Mutating a nanobody against a potato inhibitor I family protein

The target is a potato inhibitor I family protein from Pentapetalae: MSSDTTCQGKSSWPELLGAEGKVAAATIERENPLVDAKIVLEGSVVPLDFRCDRVWVWVDKRGIVIQVPRIG

The starting binder is a nanobody, numbered sequentially rather than by an antibody scheme: EVQLVESGGGLVQAGGFLRLSCELRGSTSSNYAVAWFRQAPGKEREFVAGMYYNPVYAEFVKGRFTISRDNAKSTVYLQMSSLKPEDTAIYFCARDDFDSYYSGGEYYDYWGRGTQVTVSS

Co-folded model of the target and the binder:
């Protein structure tokens, strides 16, 4: 975590690299109920702010996770 | 300080094989994800393959490339086969320590300088 803002609970999910996006989002929200996991297609433009209650789940066209999900 | 050094690029005929290596100098841990990206002239850099526990591949790879890692040697490999002229690009290795909050689709903390792969028809 690079900021002094304290986010609660698990903050990254390296084990979900390569998982289906829907499965990854469900796992993330189960393991940290304080976050909302949002599936986004690679190349999409998303807000540049930082939030402790959000996890972007970057997927390719097949819906496969291609970046390690993390709070941000 | 972690430094990533790619090697193994070169000129190869279509249908040929190359093995790219990425040495992760200064590393004392295996708790990171690794990836290969490529960038052709005039195009945006694109994801090729990534790995933490299990590998993941971009759709265009279609089984032609294999990512692997040797933690004892702190080295990541990309075994490339059935190469096509469209695979011509600079190939970069990248390492994700899960510290970055950069938005824009890429969260890699360290990048190599790249190694050129040229596939002739």
């Amino acid at each position: 975590m690079s900021s002094d803002t304290t986010c609660q609970g698990k903050s990254s999910w390296p084990e979900l690299l390569g998982a289906e996006g829907k499965v990854a989002a469900a796992t993330i929200e189960r393991e940290n109920p304080l976050v909302d996991a949002k599936i986004v297609l690679e190349g999409s433009v998303v807000p540049l702010d930082f939030r402790c209650d959000r996890v972007w789940v970057w997927v390719d066209k097949r819906g496969i996770v291609i970046q390690v999900p993390r709070i941000g | 300080e972690v430094q990533l050094v790619e090697s193994g690029g070169g000129l190869v005929q279509a249908g040929g094989f190359l093995r790219l290596s990425c040495e992760l100098r200064g590393s004392t841990s295996s708790n990171y994800a690794v990836a290969w990206f490529r960038q052709a002239p005039g195009k945006e850099r694109e994801f090729v393959a990534g790995m933490y526990y299990n590998p993941v591949y971009a759709e265009f790879v279609k089984g032609r490339f294999t990512i692997s890692r040797d933690n004892a040697k702190s080295t990541v490999y990309l075994q490339m086969s059935s190469l096509k002229p469209e695979d011509t690009a600079i190939y970069f290795c990248a390492r994700d320590d899960f510290d970055s909050y950069y938005s824009g689709g890429e969260y890699y903390d360290y990048w190599g300088r790249g190694t050129q792969v040229t596939v002739s028809s």

All structures and outcomes described here are predictions from a structural model, and none has been checked by experiment.

(1) The mutation p.Phe98Arg replaces a ring in the binder's CDR3 loop that rests against target Pro14 and Val68. The modelled interface deteriorates sharply, and the starting design remains the current lead. The mutant cannot be placed reliably on the target, so its contacts are unknown. Proline and valine offer a nonpolar surface, which probably suits a phenyl ring much better than a flexible, charged side chain.

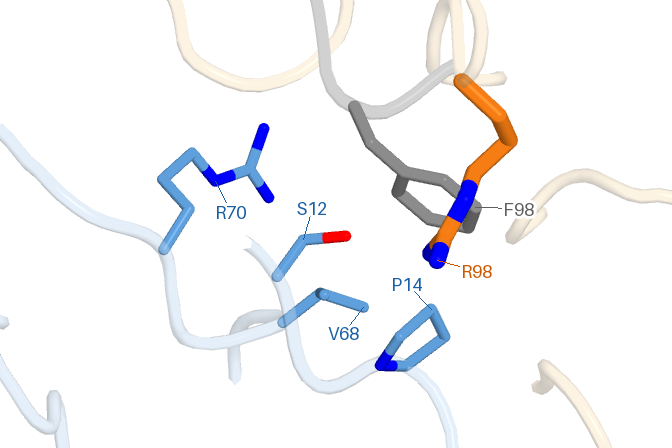
Close-up of p.Phe98Arg, with the old side chain in gray, the new one in orange, and target Ser12, Pro14, Val68 and Arg70 in blue. Throughout, dashed lines are the polar contacts of just the one model drawn; the text counts only contacts that most of the models share.

(2) Also in CDR3, p.Asp96Ala removes a carboxylate that forms a salt bridge with target Arg70. The result is a large deterioration of the modelled interface. No dependable binding position emerges. A methyl group cannot pair with arginine, which suggests that the salt bridge helps to anchor the loop.

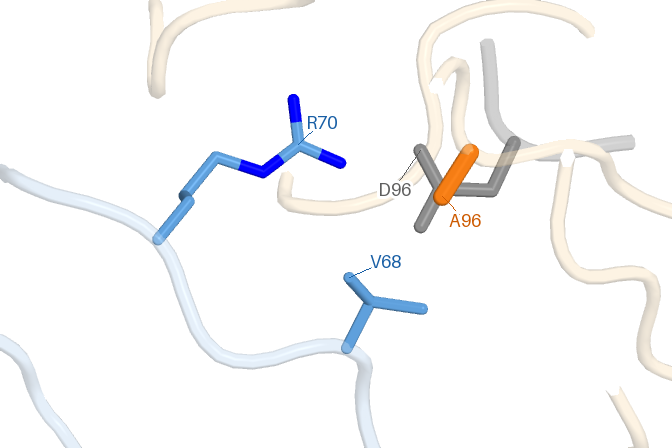
The mutation p.Asp96Ala beside target Val68 and Arg70.

(3) Binder Gly105, in CDR3, only grazes target Trp58 and Gln67, and p.Gly105Val gives it a branched side chain. The modelled interface deteriorates greatly, leaving the arrangement of the two proteins uncertain. Valine may be too bulky here, or the loop may need backbone angles that glycine adopts more easily.

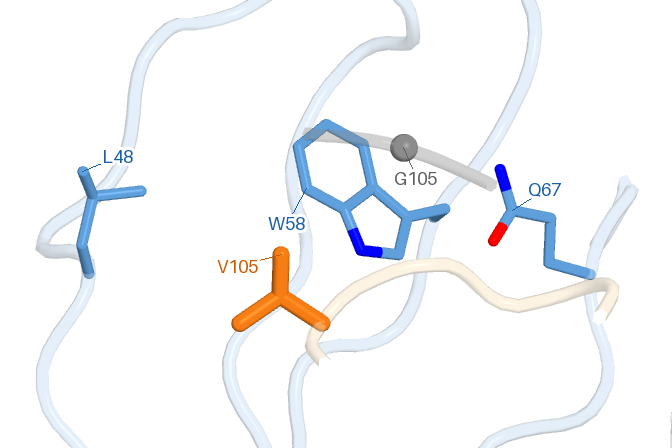
The mutation p.Gly105Val with target Leu48, Trp58 and Gln67.

(4) With p.Asp96Ser, a small polar residue takes the place of the binder's salt-bridge partner for target Arg70. Again the modelled interface deteriorates severely, and no contacts can be assigned. Serine can form hydrogen bonds but, like alanine, is uncharged, so polarity alone seems insufficient.

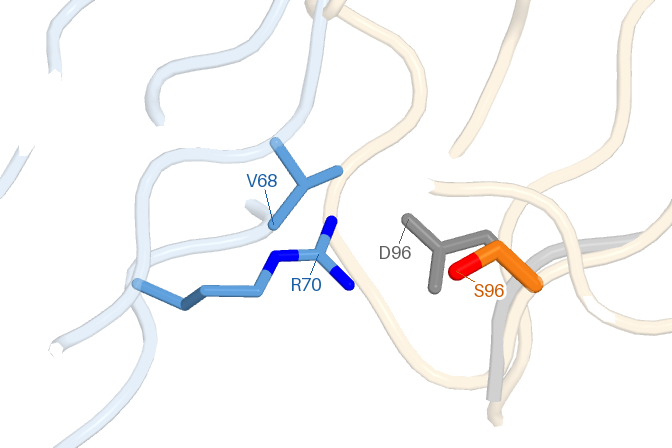
Target Val68 and Arg70 around p.Asp96Ser.

(5) The mutation p.Gly105Ser adds a small polar side chain where CDR3 brushes target Trp58 and Gln67. A steep deterioration of the modelled interface follows, with no settled placement for the binder. Since serine and valine both fare poorly, the likely need is for glycine's minimal size or backbone freedom.

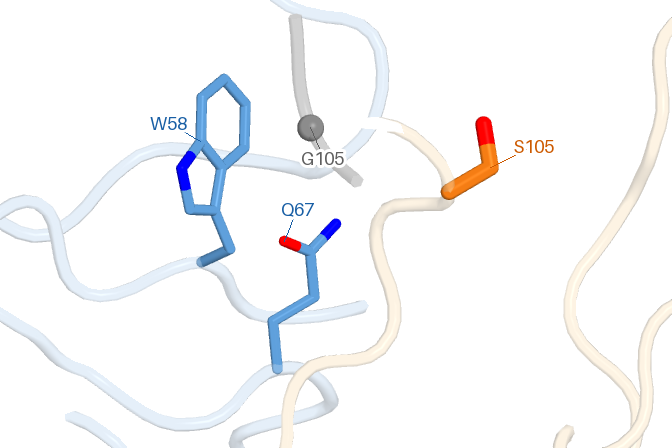
The mutation p.Gly105Ser near target Trp58 and Gln67.

(6) In p.Asp96Glu, the binder's acidic side chain facing target Arg70 grows by one methylene group. The modelled interface deteriorates markedly, and the prediction is too uncertain to show whether a salt bridge survives. Taken with alanine and serine, this implies that the position needs a negative charge held at the particular reach of aspartate.

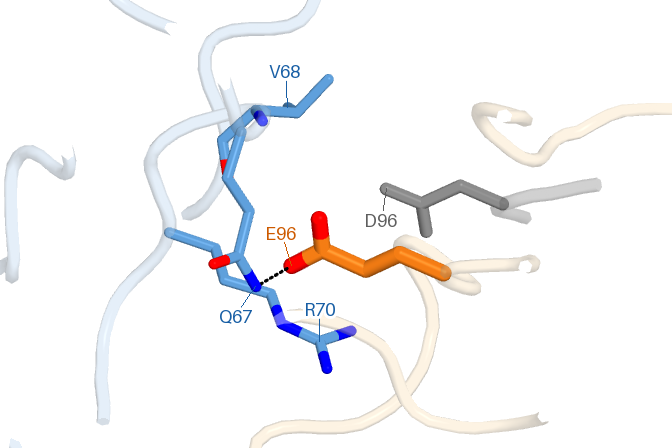
The mutation p.Asp96Glu with target Gln67, Val68 and Arg70.

(7) In CDR2, p.Tyr57Ile changes a residue whose backbone forms a hydrogen bond with target Arg62. The modelled interface deteriorates, though less than in the preceding mutants. Ile57 keeps the backbone bond, binder Glu59 gains a salt bridge to target Arg62, and binder Lys62 comes close to that same arginine. Repulsion between the positive charges, or loss of the ring's support for the loop, may outweigh the new bridge.

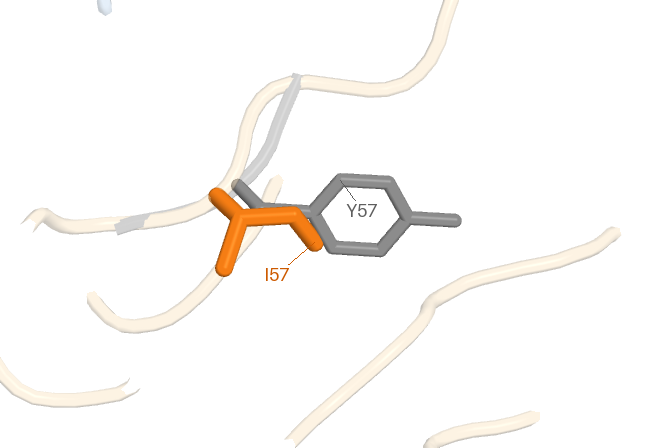
The mutation p.Tyr57Ile, with no target residue near enough to be drawn.

(8) Binder Gly104, in CDR3, has no consistent contact with the target, and p.Gly104Arg puts a long, positively charged side chain there. The modelled interface improves, and this mutant becomes the current lead. Arg104 lies against target Phe50. Both the hydrocarbon stem and the flat guanidinium group of arginine can associate with an aromatic ring, so the gain plausibly comes from this added contact.

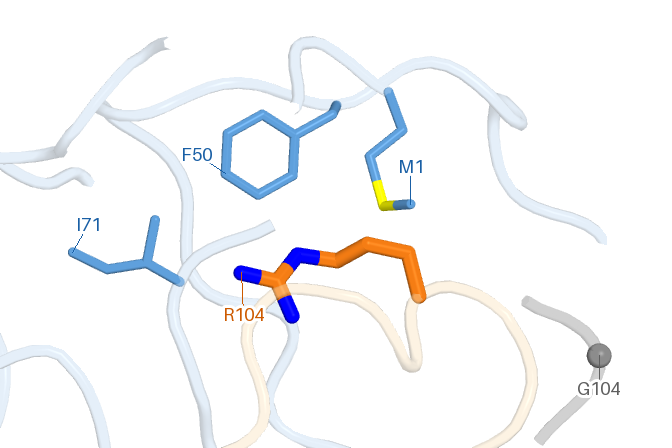
The mutation p.Gly104Arg with target Met1, Phe50 and Ile71.

(9) The mutant p.Tyr52Trp/p.Phe98Asn/p.Asp99Arg/p.Tyr108Trp alters CDR2 and CDR3 together. In the current lead, Tyr52 touches target Pro14, Phe98 covers target Pro14 and Val68, Asp99 forms a hydrogen bond with target Ser12, and Tyr108 skims target Ile66. The modelled interface deteriorates drastically, and no trustworthy complex is obtained. Losing the Phe98 ring is a reasonable suspect, given the first mutant, but the four effects cannot be separated.

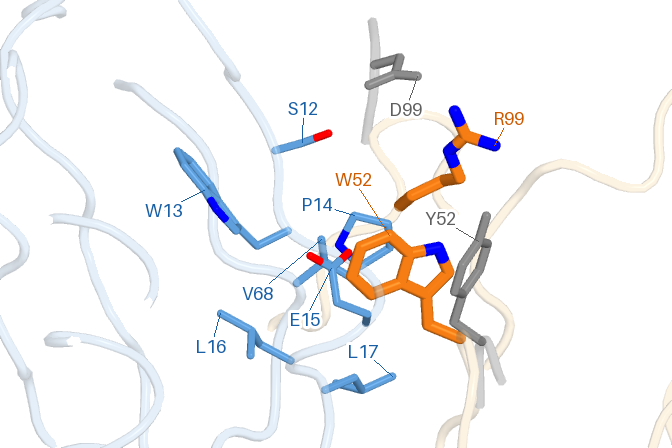
The mutations p.Tyr52Trp/p.Asp99Arg beside target Ser12 through Leu17 and Val68.

(10) The mutation p.Asp96Glu is now made in the binder carrying Arg104, where Asp96 still pairs with target Arg70. Once more the modelled interface deteriorates heavily, and the binder's position is unresolved. The added contact with target Phe50 apparently does not relax the geometric demands on this salt bridge.

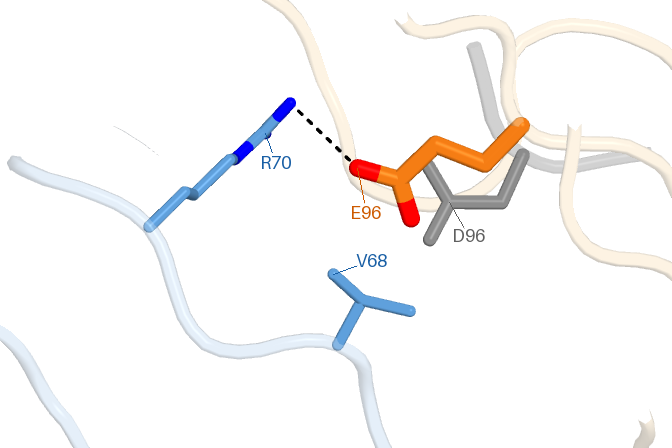
The mutation p.Asp96Glu next to target Val68 and Arg70.

(11) Binder Val56, in CDR2, sits against target Leu17 and Gly18, and p.Val56Pro exchanges it for a cyclic residue of similar size. The deterioration of the modelled interface is large, and the new contacts cannot be read with confidence. Proline restricts the backbone and lacks an amide hydrogen, so it may distort the loop even though it is nonpolar.

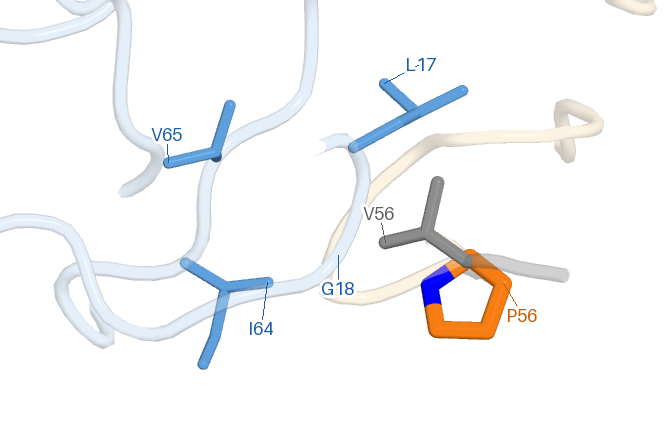
The mutation p.Val56Pro with target Leu17, Gly18, Ile64 and Val65.

(12) At the same position, p.Val56Tyr presents an aromatic ring to target Leu17 and Gly18. The modelled interface deteriorates strongly, with no clear docking arrangement. Tyrosine is probably too large for a contact so near the target backbone. Together, the two mutants point to a compact nonpolar side chain on an ordinary backbone.

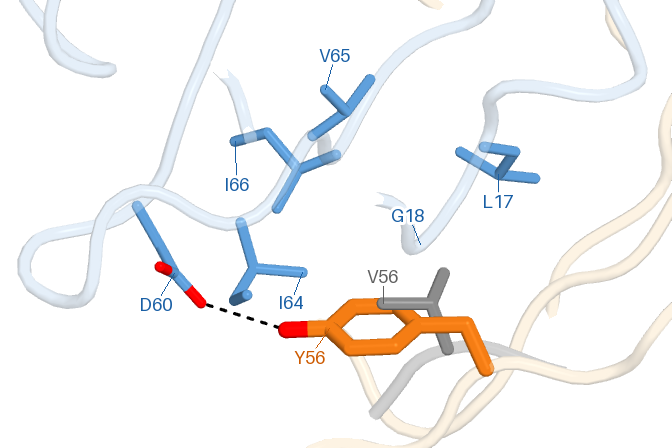
The mutation p.Val56Tyr among target Leu17, Gly18, Asp60, Ile64, Val65 and Ile66.

(13) The mutant p.Gly50Val/p.Tyr52Lys/p.Tyr101Thr/p.Arg104Val spans two loops. In CDR2, Gly50 lightly touches target Leu17 and Tyr52 rests on target Pro14. In CDR3, Tyr101 and Arg104 both lean on target Phe50, and Tyr101 also forms a hydrogen bond with the backbone of target Thr5. The modelled interface deteriorates severely, and the complex is poorly defined. Removing large side chains from two target patches at once is a likely cause, although no single mutation can be blamed.

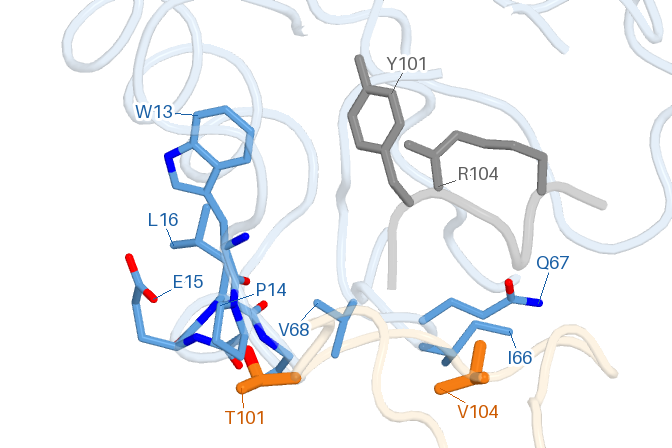
Close-up of p.Tyr101Thr/p.Arg104Val, with target Trp13 through Leu17 and Ile66 through Val68 drawn.

(14) On its own, p.Gly50Asp introduces a carboxylate where CDR2 just reaches target Leu17. The modelled interface deteriorates by a wide margin, and the binder finds no reliable position. Aspartate may crowd the site, and shielding its charge from water beside a leucine would also be costly.

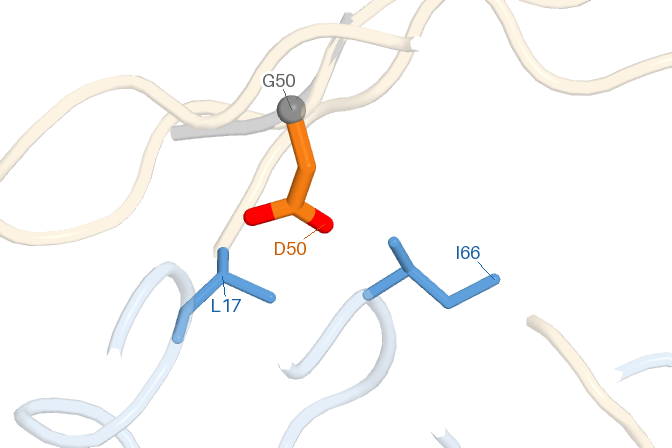
The mutation p.Gly50Asp near target Leu17 and Ile66.

(15) In p.Gly50Asp/p.Tyr52Asp/p.Asp96Ala/p.Arg104Lys, the replaced binder residues respectively graze target Leu17, cover target Pro14, pair with target Arg70 and lie along target Phe50. A sharp deterioration of the modelled interface results, leaving no interpretable contacts. Both p.Gly50Asp and p.Asp96Ala are damaging alone, so this mutant says little about the other two mutations.

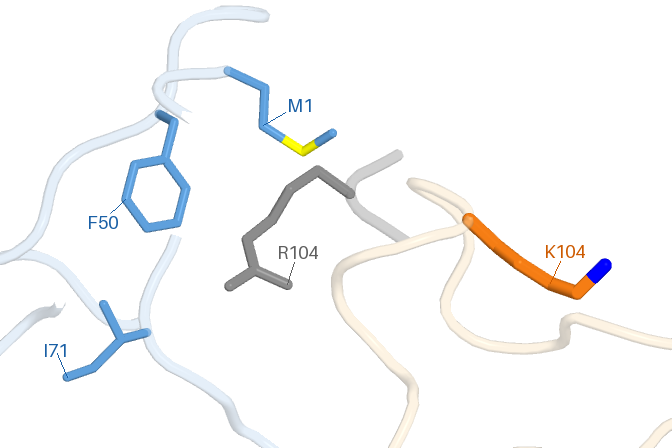
The mutation p.Arg104Lys with target Met1, Phe50 and Ile71.

(16) Binder Ala58, in CDR2, makes only glancing contact with target Arg62, and p.Ala58Glu makes it longer and acidic. The modelled interface deteriorates greatly, and no convincing fit is found. The original contact does not explain this, since glutamate could in principle pair with arginine. Crowding, or repulsion from nearby target Glu42 and Asp60, is a possibility.

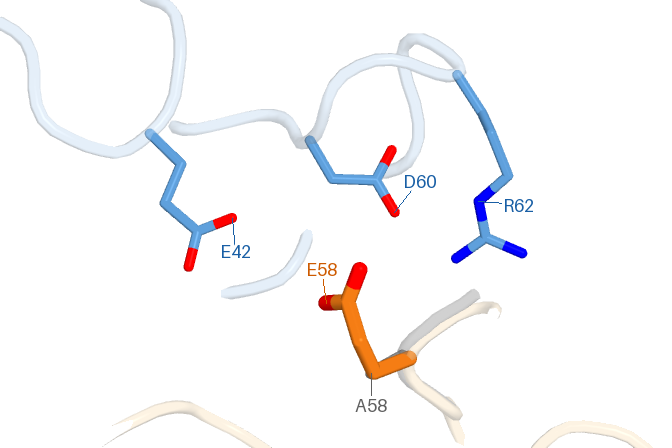
The mutation p.Ala58Glu with target Glu42, Asp60 and Arg62.

(17) The mutant p.Tyr53Thr/p.Tyr102Gly/p.Ser103Gly/p.Glu106Phe changes one CDR2 residue and three in CDR3. Binder Tyr53 lies against target Glu15 and binder Tyr102 brushes target Met1, while Ser103 and Glu106 have no lasting target contact. The modelled interface improves, and all four mutations join Arg104 in the current lead. Phe106 nestles against target Trp58, Ile66 and Gln67, and the backbone of Gly102 forms a hydrogen bond with that of target Ile71. Gly103 lightly touches target Leu48, Asp49 and Gly72. In exchange, Thr53 makes no consistent contact, and binder Tyr107 loses its hydrogen bond to target Trp58 and its packing against that residue and Gln67. The new ring probably suits this largely nonpolar patch, and the glycines may let CDR3 approach more closely, but the gain can be credited only to the set.

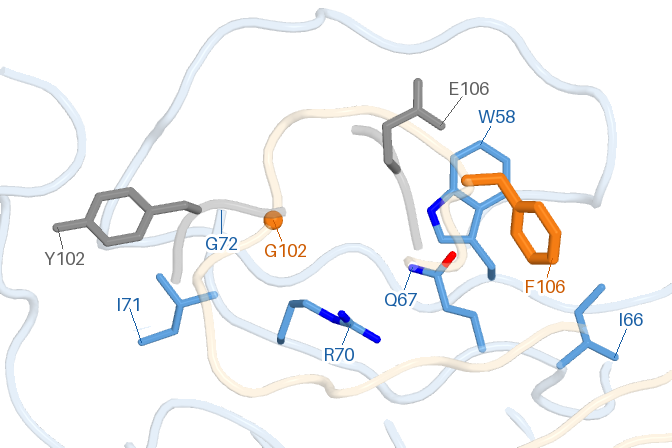
The mutations p.Tyr102Gly/p.Glu106Phe with target Trp58, Ile66, Gln67, Arg70, Ile71 and Gly72.

(18) Next comes p.Gly50Asp/p.Asp96Leu/p.Arg104Gly/p.Tyr107Leu. In the current lead, Gly50 skims target Leu17, Asp96 pairs with target Arg70, Arg104 now only grazes target Leu48, and the backbone of Tyr107 forms a hydrogen bond with target Gln67. The modelled interface deteriorates steeply, and the binder's orientation becomes uncertain. Earlier results at positions 50 and 96 could account for this, so the effects at 104 and 107 remain open.

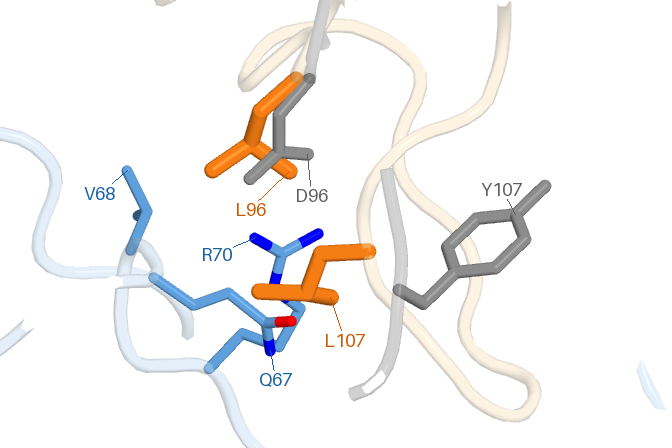
The mutations p.Asp96Leu/p.Tyr107Leu beside target Gln67, Val68 and Arg70.

(19) In the current lead, Tyr108 of CDR3 forms a hydrogen bond with the backbone of target Ile66, and p.Tyr108Phe removes just its hydroxyl group. The modelled interface deteriorates drastically, and the mutation is not kept. No well-defined complex remains to inspect. Because the ring is preserved, the lost hydrogen bond is the most likely explanation.

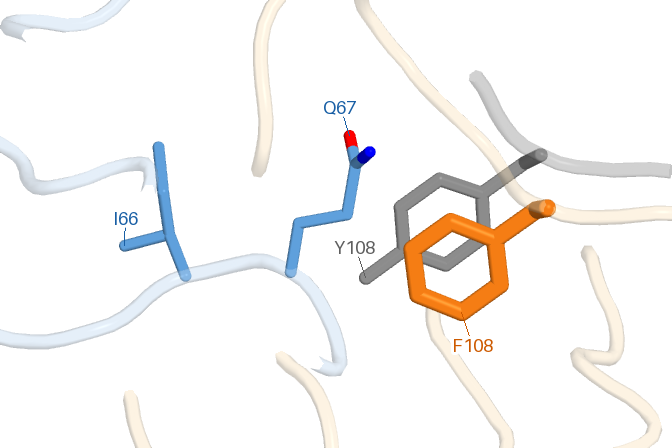
The mutation p.Tyr108Phe with target Ile66 and Gln67.

The best design overall is mutant 17, which differs from the start by p.Tyr53Thr/p.Tyr102Gly/p.Ser103Gly/p.Gly104Arg/p.Glu106Phe. Its modelled interface improves greatly on that of the starting design, although it is predicted with only moderate confidence.

Its sequence is: EVQLVESGGGLVQAGGFLRLSCELRGSTSSNYAVAWFRQAPGKEREFVAGMYTNPVYAEFVKGRFTISRDNAKSTVYLQMSSLKPEDTAIYFCARDDFDSYGGRGFYYDYWGRGTQVTVSS

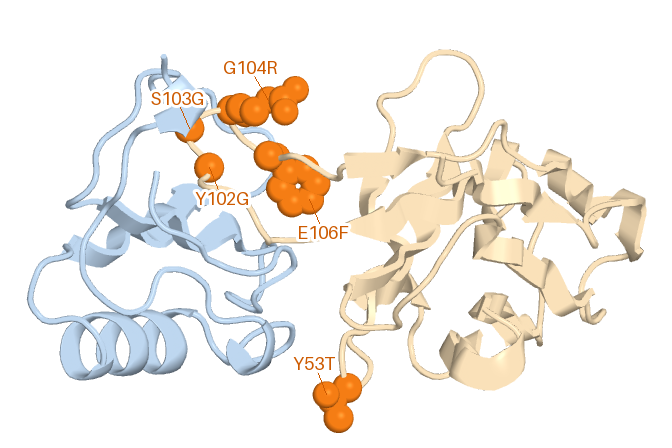
The whole final complex, with the target in pale blue, the binder in pale orange, and side chains that differ from the start as orange spheres.

Against this target, the predictions favor a CDR3 that follows the target segment from Ile66 to Ile71 with precisely placed polar groups. Binder position 96 calls for aspartate opposite target Arg70, and position 108 for tyrosine, whose hydroxyl reaches the backbone of target Ile66. The backbones of binder Gly102 and Tyr107 add hydrogen bonds to target Ile71 and Gln67, respectively.

Around these bonds, the predictions favor aromatic rings on the target's nonpolar patches. Binder Phe98 covers target Pro14 and Val68, Tyr52 shares target Pro14, Tyr101 reaches target Phe50 and Ile71, and framework Phe47 meets target Ile66. Binder Phe106, against target Trp58, Ile66 and Gln67, is favored as part of a set with Thr53, Gly102 and Gly103. Arg104 helps when introduced, though its contact with target Phe50 does not persist in the best design.

The modelled interface also appears to need compact binder residues at Gly50, Val56, Ala58 and Gly105. The predictions argue against acids at 50 or 58, proline or tyrosine at 56, isoleucine at 57, arginine at 98, and even a small side chain at 105. They also warn against the seemingly conservative p.Asp96Glu and p.Tyr108Phe, which shift or remove a polar group that the target appears to need in a specific place.